A binder for this site had to solve a mixed chemical problem: cover a patch of leucine, proline and aromatic side chains while accommodating the acidic groups around it. Burying nonpolar surface is generally favorable, but burying a charge without a partner is costly. The target was a predicted SnoaL-like aldol condensation-catalyzing enzyme from Pseudomonadota, and the binder was an 86-residue minibinder. All structures and binding outcomes here were computed, not measured.

Target sequence: MVSARPSLASTSRGLTVHSSRTRFAGRLDSGVRCHTTHLGGHMLKAQLATTIAFVMCCSSVQAETTAKATCEPTAEGSRNLVVSFYTQALIDKQVRAAFDTYVSPDFVEHKPDVPNGSRSAVVDFLEGLVTELPGARWEILRTVAEKDLVFLHARFSPAPGAPPYAIADVFRVDNCAIVEHWDVVGPPRDGMPNKNSRF

Starting binder: MDDDIDFDDLDADDLERYLQAAEKINSPRANLLRFLLQIYMDMLRSHDPNSPEQEEAIEYFQQVLMRQLRKVRRRARRRRRRRRRS

The two are predicted to dock like this:
């Protein structure tokens, strides 16, 4: 009994729980479902194939969407670029690919514990983080953009069931590439008198 | 003496010592270890003993830290071997 709390250990499986099942089930009403769109029925066999192709193409191939996300020379364009980067790097845990796509070779990091503010040090750190914490979850809560700056408020859960962190990220964008980053990381706080969350 | 890390033997002074050592090593792996150690200490400070979910998260993080500390030890042993060969 002492060394083991069997009742505890059995539930460390939380991270495998529903992610796969729920995601697809949520689309069954016809989302990913090729059967969506009734459409009203004029879309029989060929239309089912078209729907499937559209789903596979639409998510990615509307390359127009990709181009739209990368180079609008506006604060909104910068915001979309940063959201795309954050999603790929942290939410989808594809750190190197996201840096290759969205981050300048001249990128400078301001987080104090990153050696020399080096791009390669940030890549190695984040790649290690997502590799070691496959159950970690980032959620973008709010974004604000003005001129060449994008502010992003996020919730970071290092593991299922872990108390979350509040993160504020600031990015600077130049020529459709991220060139600078700052952050503030707020650790979990318990027993606070304000019942409104930081999220 | 320290080839095997047992988390049952790690106390707060040990964790603080690992954190301070990681702060002096300015490398990506040491920065990752520092961050993971800090998360673990934050979990212990905010721990709700009546929350099974937080207990599970603590146990999960112990396994993560164990893997990282083993990697750090393997790298240190490799560096000592290279120095002895030179």
């Amino acid at each position: 009994m002492v060394s083991a709390r069997p009742s505890l250990a059995s539930t460390s499986r939380g991270l495998t729980v529903h992610s796969s099942r729920t995601r697809f089930a949520g689309r069954l009403d016809s989302g990913v479902r090729c059967h969506t769109t009734h459409l009203g029925g004029h879309m029989l066999k060929a239309q089912l194939a078209t729907t499937i192709a559209f789903v596979m193409c639409c998510s990615s191939v509307q390359a127009e969407t990709t181009a739209k996300a990368t180079c609008e020379p506006t604060a909104e364009g910068s915001r979309n670029l940063v959201v795309s980067f954050y999603t790929q790097a942290l939410i989808d845990k594809q750190v190197r690919a996201a840096f290759d796509t969205y981050v300048s070779p001249d990128f400078v990091e301001h987080k104090p514990d990153v050696p020399n503010g080096s791009r390669s040090a940030v890549v190695d750190f984040l790649e290690g983080l997502v590799t070691e914490l496959p159950g970690a979850r980032w959620e973008i809560l709010r974004t604000v953009a003005e001129k060449d700056l994008v502010f992003l408020h996020a919730r970071f859960s290092p593991a299922p069931g872990a108390p979350p962190y509040a993160i504020a990220d600031v990015f600077r964008v130049d020529n459709c590439a991220i060139v600078e980053h700052w952050d503030v990381v707020g650790p979990p706080r318990d027993g606070m008198p304000n019942k409104n969350s930081r999220f | 003496m320290d080839d095997d890390i047992d988390f049952d033997d790690l106390d707060a002074d040990d964790l603080e010592r690992y954190l301070q050592a990681a702060e002096k090593i300015n490398s990506p792996r040491a920065n990752l270890l520092r961050f993971l150690l800090q998360i673990y200490m934050d979990m212990l400070r905010s721990h709700d003993p009546n929350s099974p979910e937080q207990e599970e998260a603590i146990e999960y993080f112990q396994q993560v830290l164990m893997r990282q500390l083993r990697k750090v030890r393997r790298r240190a042993r490799r560096r000592r071997r290279r120095r002895r060969r030179s």

Residues numbered above 100 belong to the target, and the others to the binder unless stated otherwise. In the starting model, L32, F35, L36 and I39 of helix 2 lay across a nonpolar surface including target F125, L129, L133, P158 and Y165. Helix 3 added Y60, F61 and V64 against L133, while R67, Q68 and K71 surrounded the carboxylate of E132. Each variant was built on the best design so far.

## Variant 1: E59Y/Q68I

After E59Y/Q68I, the binder showed about the same predicted affinity as the starting design. Position 59, on helix 3, had no stable target contact with either side chain. I68 still rested against target E132 but could not donate glutamine's hydrogen bond, which suggested that this bond was dispensable here. Neither swap was kept.

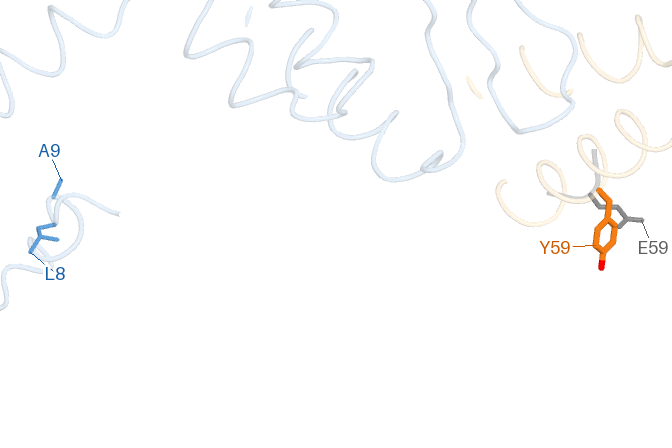
E59Y near target L8 and A9, with the old side chain in gray, the new one in orange and target residues in blue. Here and below, any dashes link polar atoms that lie close in one sampled model; the text goes by what most predictions agree on, which may be fewer bonds.

## Variant 2: E56F/R67A

Introduced into the starting design, E56F/R67A produced a predicted loss in binding. Neither residue at 56 made lasting contact with the target. Alanine at 67 removed a salt bridge to target E132, the likelier cause of the loss, and the pair was dropped.

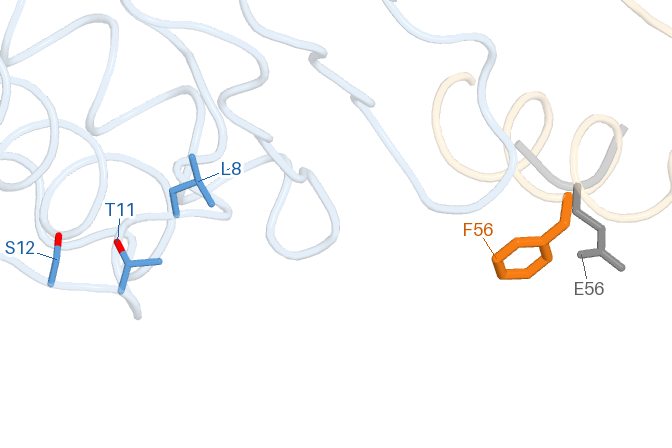
E56F with target L8, T11 and S12.

## Variant 3: L32I/L36Y

The L32I/L36Y form was predicted to perform worse than the starting design. L32 had covered target F125, G128 and L129, whereas isoleucine, branched closer to the backbone, only grazed F125. Y36 kept the L133 contact, reached E132 and hydrogen-bonded to the G128 backbone, but I39 lost F156. The new bond apparently did not repay the lost packing, and both leucines stayed.

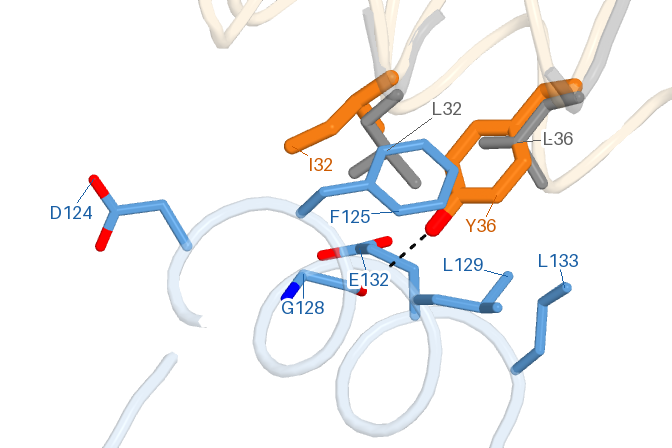
L32I/L36Y, with the old binder laid onto the new pose, near target F125, G128, L129, E132 and L133.

## Variant 4: E55D/E59F

The binder bearing E55D/E59F was expected to engage the target about as tightly as the starting design. Both helix 3 positions stayed off the interface, so the aromatic ring had no target surface to cover. A small repositioning brought S46 against target P188, without evident benefit. The swaps were not retained.

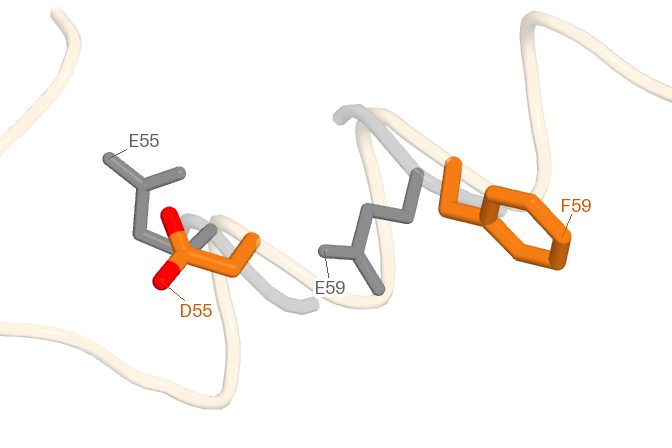
E55D/E59F, with the old binder laid onto the new pose and no target residue close enough to draw.

## Variant 5: H47K/Q68N

Modelling suggested that H47K/Q68N enhanced recognition of the target. In a binder loop, H47 had lacked a steady partner, while K47 brushed target D190, possibly adding a weak electrostatic attraction. The shorter N68 preserved both the hydrogen bond and the packing with E132, and I39 lost F156. These contacts did not clearly explain the gain. Both swaps were carried forward into the new best design so far.

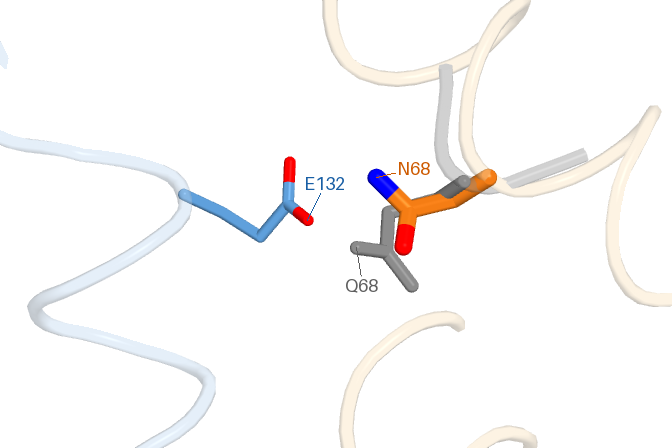
Q68N beside target E132.

## Variant 6: I39K/R67E

With I39K/R67E introduced, predicted binding weakened. I39 had rested on target P158 and Y165, but lysine kept only Y165 and brought a charge to a nonpolar patch. E67 lost the salt bridge and placed a like charge near E132. Either could have hurt, despite new contacts elsewhere, and both were discarded.

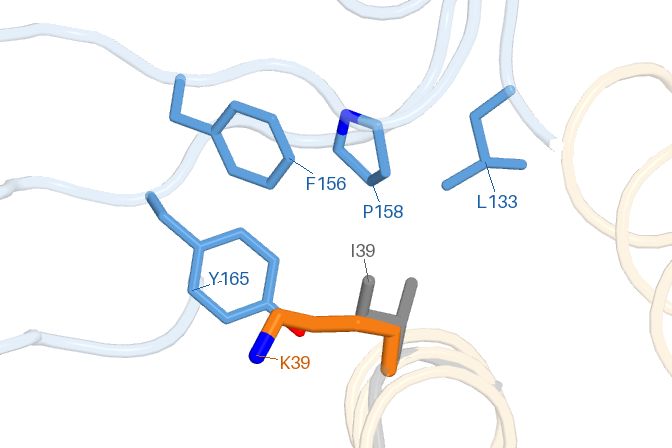
I39K among target L133, F156, P158 and Y165.

## Variant 7: I39E/Y60K

After I39E/Y60K, the binder showed a loss in predicted affinity relative to the best design so far, and it adopted a different pose. E39 still lay against target P158 and Y165 and even hydrogen-bonded to Y165, while K60 gave up tyrosine's contact with A159. As with lysine at 39, stripping water from a charged group may have cost too much. The pair was set aside.

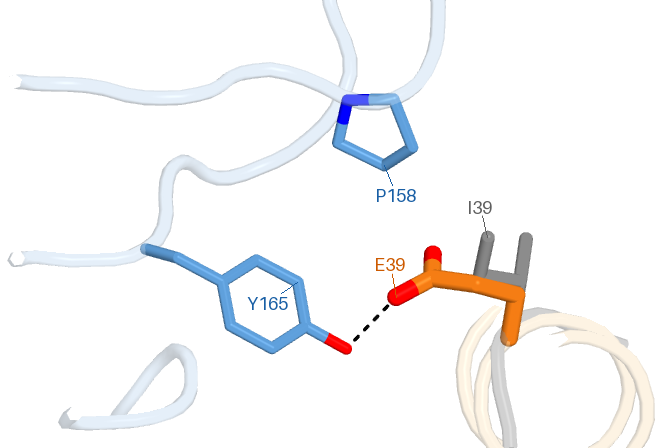
I39E near target P158 and Y165, with the old binder laid onto the new pose.

## Variant 8: E53N/V64L

E53N/V64L produced a predicted loss in binding and was not kept. Position 53 only skimmed the target loop around G161 in either form. V64 had sat on L133, but the longer leucine met E132 instead. Although the K47 backbone gained a hydrogen bond to D190, Y60 lost A159 and N68 lost its bond to E132, suggesting that the extra bulk had nudged helix 3 out of place.

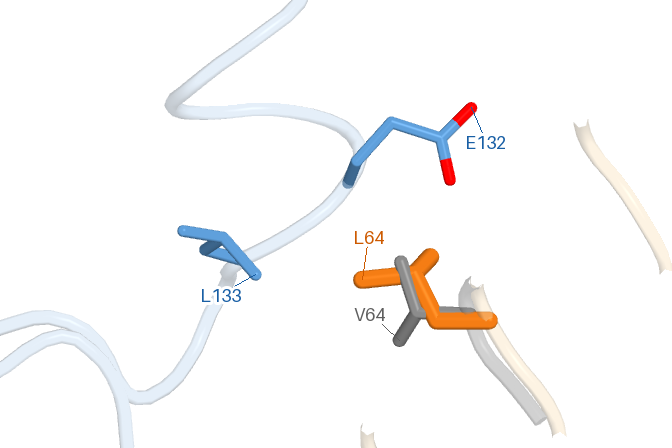
V64L beside target E132 and L133.

## Variant 9: V64R/N68R

The V64R/N68R form performed worse in the predictions than the best design so far. R64 traded packing on target L133 for a hydrogen bond to the E132 backbone, and R68 made only glancing contact with E132. The R67 and K71 salt bridges disappeared, as did the contact between F61 and P158. More positive charge near an acid had seemingly crowded out its existing partners, and the variant was dropped.

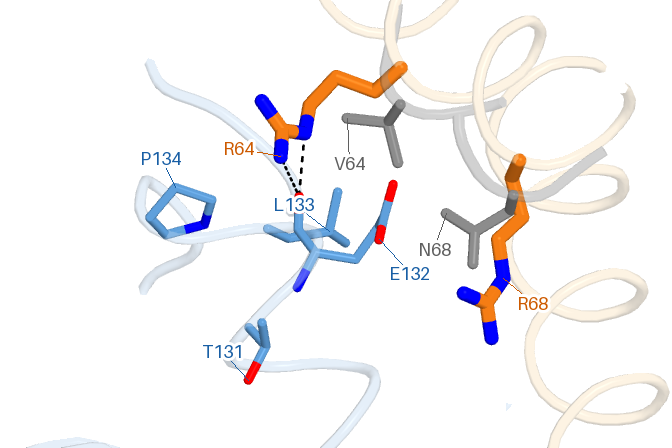
V64R/N68R, with the old binder laid onto the new pose, near target T131, E132, L133 and P134.

## Variant 10: Q38N/Y60F

The binder bearing Q38N/Y60F was predicted to engage the target about as tightly as the best design so far. Both amides at 38 were marginal neighbors of target Y165. The ring at 60 moved from A159 to L133, and N31 regained a hydrogen bond to the D113 backbone. The tyrosine hydroxyl thus seemed unnecessary, but neither swap was adopted.

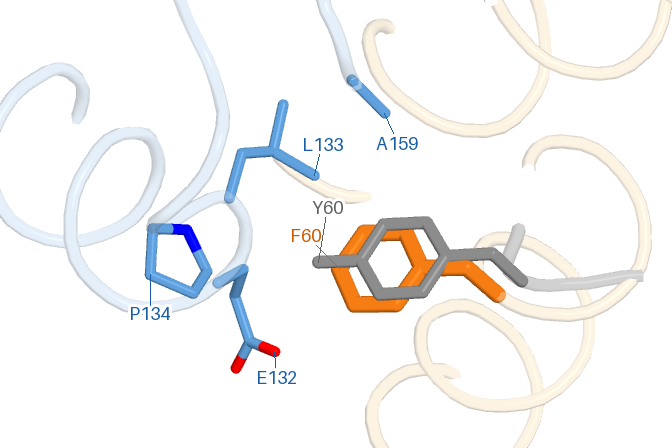
Y60F with target E132, L133, P134 and A159.

## Variant 11: Y60E/F61M

Modelling suggested that Y60E/F61M left recognition essentially unchanged. E60 lost target A159, and M61 held L133 but not P158, while A57 and V64 also lost contacts. Helix 2 may have compensated, since N31 and R34 bonded to D113 and I39 reached F156. The best design so far stood.

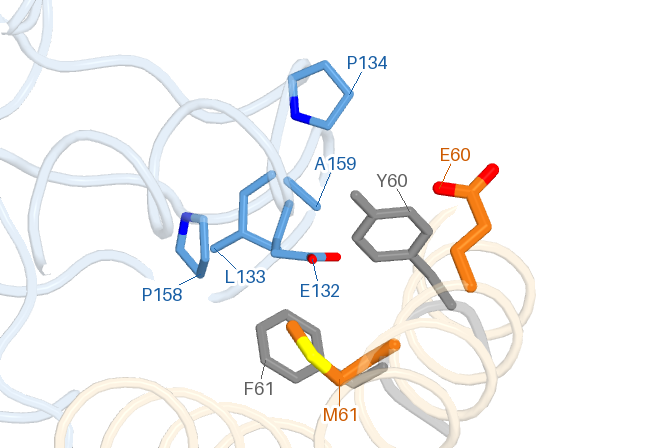
Y60E/F61M near target L133, P158 and A159.

## Variant 12: F35M/K47I

When F35M/K47I was introduced, predicted binding weakened. The F35 ring had spanned target F125 and L129, whereas the narrower methionine reached only F125. I47 remained at the fringe of D190 but lacked lysine's complementary charge. Both changes were plausible causes, and neither was retained.

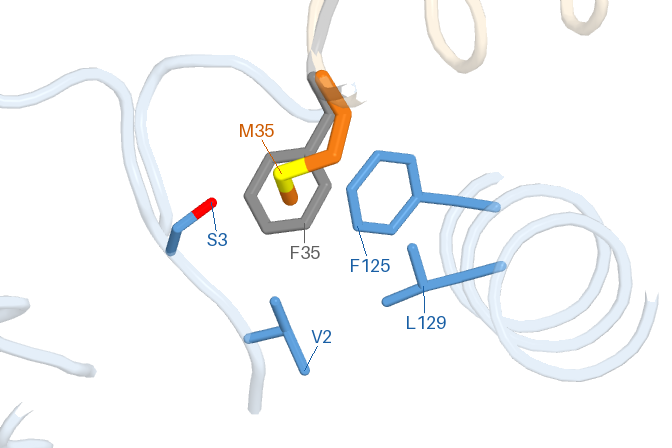
F35M, with the old binder laid onto the new pose, near target V2, S3, F125 and L129.

## Variant 13: L36F/S46V

After L36F/S46V, the binder showed a gain in predicted affinity over the best design so far. F36 kept leucine's contact with target L133 and extended to E132. At the end of helix 2, S46 had scarcely reached D190, but valine nestled against P163, P188, R189 and D190, and neighboring R45 gained a hydrogen bond to the P188 backbone.

Proline rings offer nonpolar surface that suits valine's methyl groups, so the pair probably helped by burying more of the target. Tyrosine at 36 had also reached E132, but it carried a hydroxyl and came with L32I, so a ring alone was no guarantee. Both swaps were carried forward.

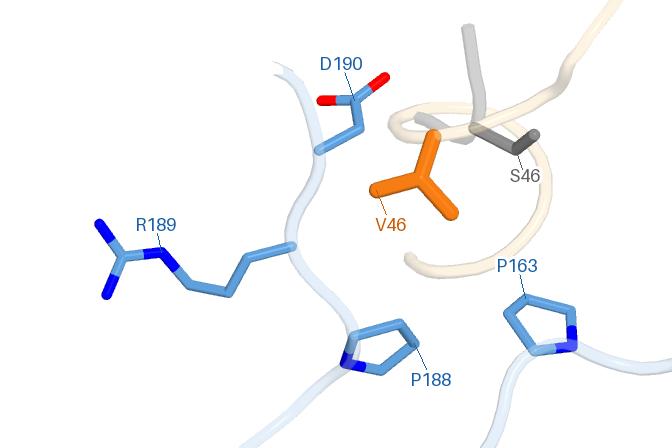
S46V among target P163, P188, R189 and D190.

## Variant 14: N26D/F61I

Introduced into the best design so far, N26D/F61I produced a predicted loss in binding. D26, in a loop, gained contact with target P115, but I61 barely reached L133 and P158, which phenylalanine had covered. Since methionine at 61 had retained L133 in a variant with no predicted loss, reach may have mattered more than aromaticity. The pair was discarded.

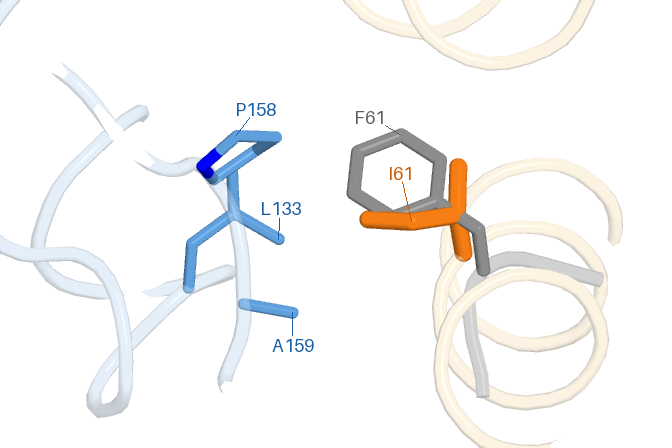
F61I with target L133, P158 and A159.

## Variant 15: S27P/P49L

The S27P/P49L form was expected to perform worse than the best design so far and was not kept. Neither loop position held a target contact before or after. The binder nevertheless shifted, gaining some packing but losing the hydrogen bonds from R45 to target P188 and from N68 to E132. Proline restricts the backbone, so adding one and removing another may have acted indirectly.

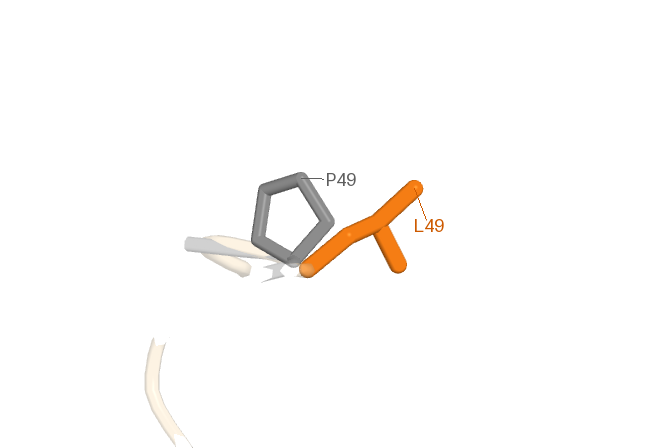
P49L, with no target residue close enough to draw.

## Variant 16: S27P/M43I

The binder bearing S27P/M43I engaged the target less tightly in the predictions than the best design so far. P27 again made no stable contact, and I43 lay against target P163 as methionine had. F35 gained F156, but R45 again lost its bond to P188. The shared proline was a suspect, though it was never tested alone. Both swaps were dropped.

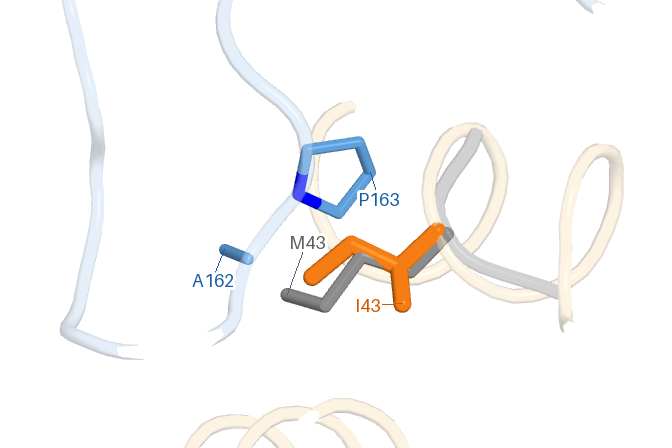
M43I beside target A162 and P163.

## Variant 17: R45H/V46S

Modelling suggested that R45H/V46S hindered recognition. The shorter histidine lost arginine's hydrogen bond to the backbone of target P188, and serine retained only D190 among valine's partners. D42 also left P188. The end of helix 2 appeared to have loosened its hold, and the variant was set aside.

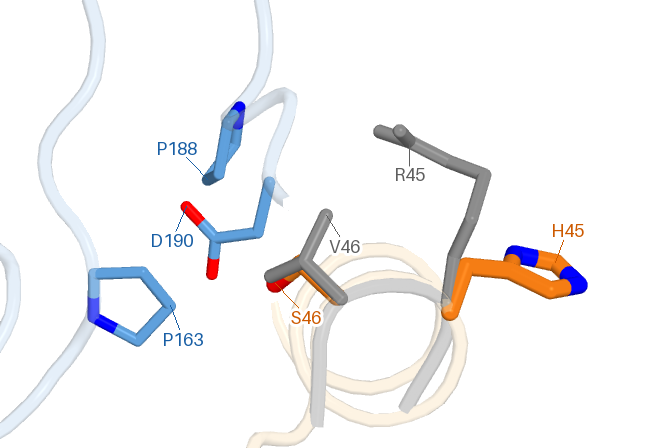
R45H/V46S, with the old binder laid onto the new pose, near target P163, P188 and D190.

## Variant 18: N31D/V46S

With N31D/V46S introduced, binding was predicted to weaken, and neither swap was kept. N31 had lightly contacted target D113, P115 and F125, while aspartate, perhaps repelled by D113, grazed only F125. S46 retained just P163, and R45 lost its bond to P188 despite being unchanged. Both returns to serine supported a role for V46, although each came with a second swap.

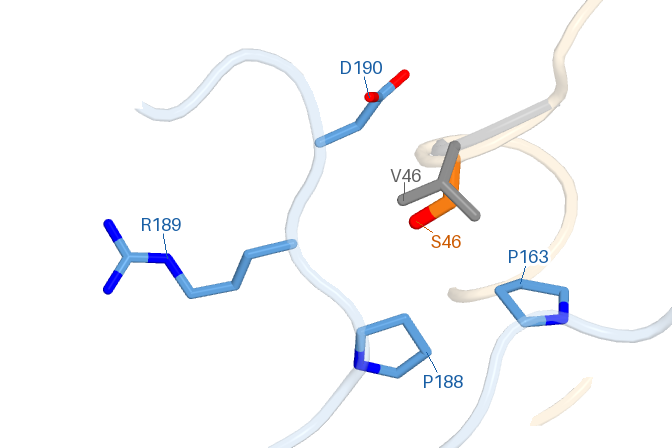
V46S, with the old binder laid onto the new pose, near target P163, P188, R189 and D190.

## The resulting design and the target's preferences

The best design overall was variant 13, which carried L36F/S46V/H47K/Q68N relative to the start. It was predicted to bind better than the starting design, and its interface was modelled with confidence.

Final binder: MDDDIDFDDLDADDLERYLQAAEKINSPRANLLRFFLQIYMDMLRVKDPNSPEQEEAIEYFQQVLMRNLRKVRRRARRRRRRRRRS

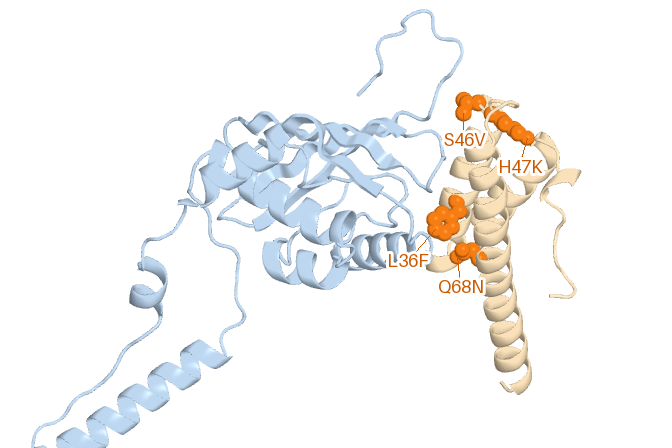
The whole final complex, with the target in pale blue, the binder in pale orange and side chains that differ from the start as orange spheres.

The predictions favored a continuous nonpolar face along helix 2: L32 and F35 over target F125 and L129, F36 over L133, and uncharged I39 against P158 and Y165, with D42 hydrogen-bonding to Y165. At the helix end, they favored M43 on P163, a compact nonpolar V46 between P163 and P188, and R45 reaching the P188 backbone. On helix 3, they favored a small V64 and a side chain at 61 long enough to reach L133. Target E132 was partnered by R29, R67 and K71 through salt bridges and by N68 through a hydrogen bond. Positions 55, 59 and 60 appeared more tolerant.

Because swaps came in pairs, these preferences remained inferences. The predictions argued against charge at 39, bulk at 64, removing the positive charge at 67, serine at 46 and proline at 27, and against trading well-fitted nonpolar packing for an extra hydrogen bond.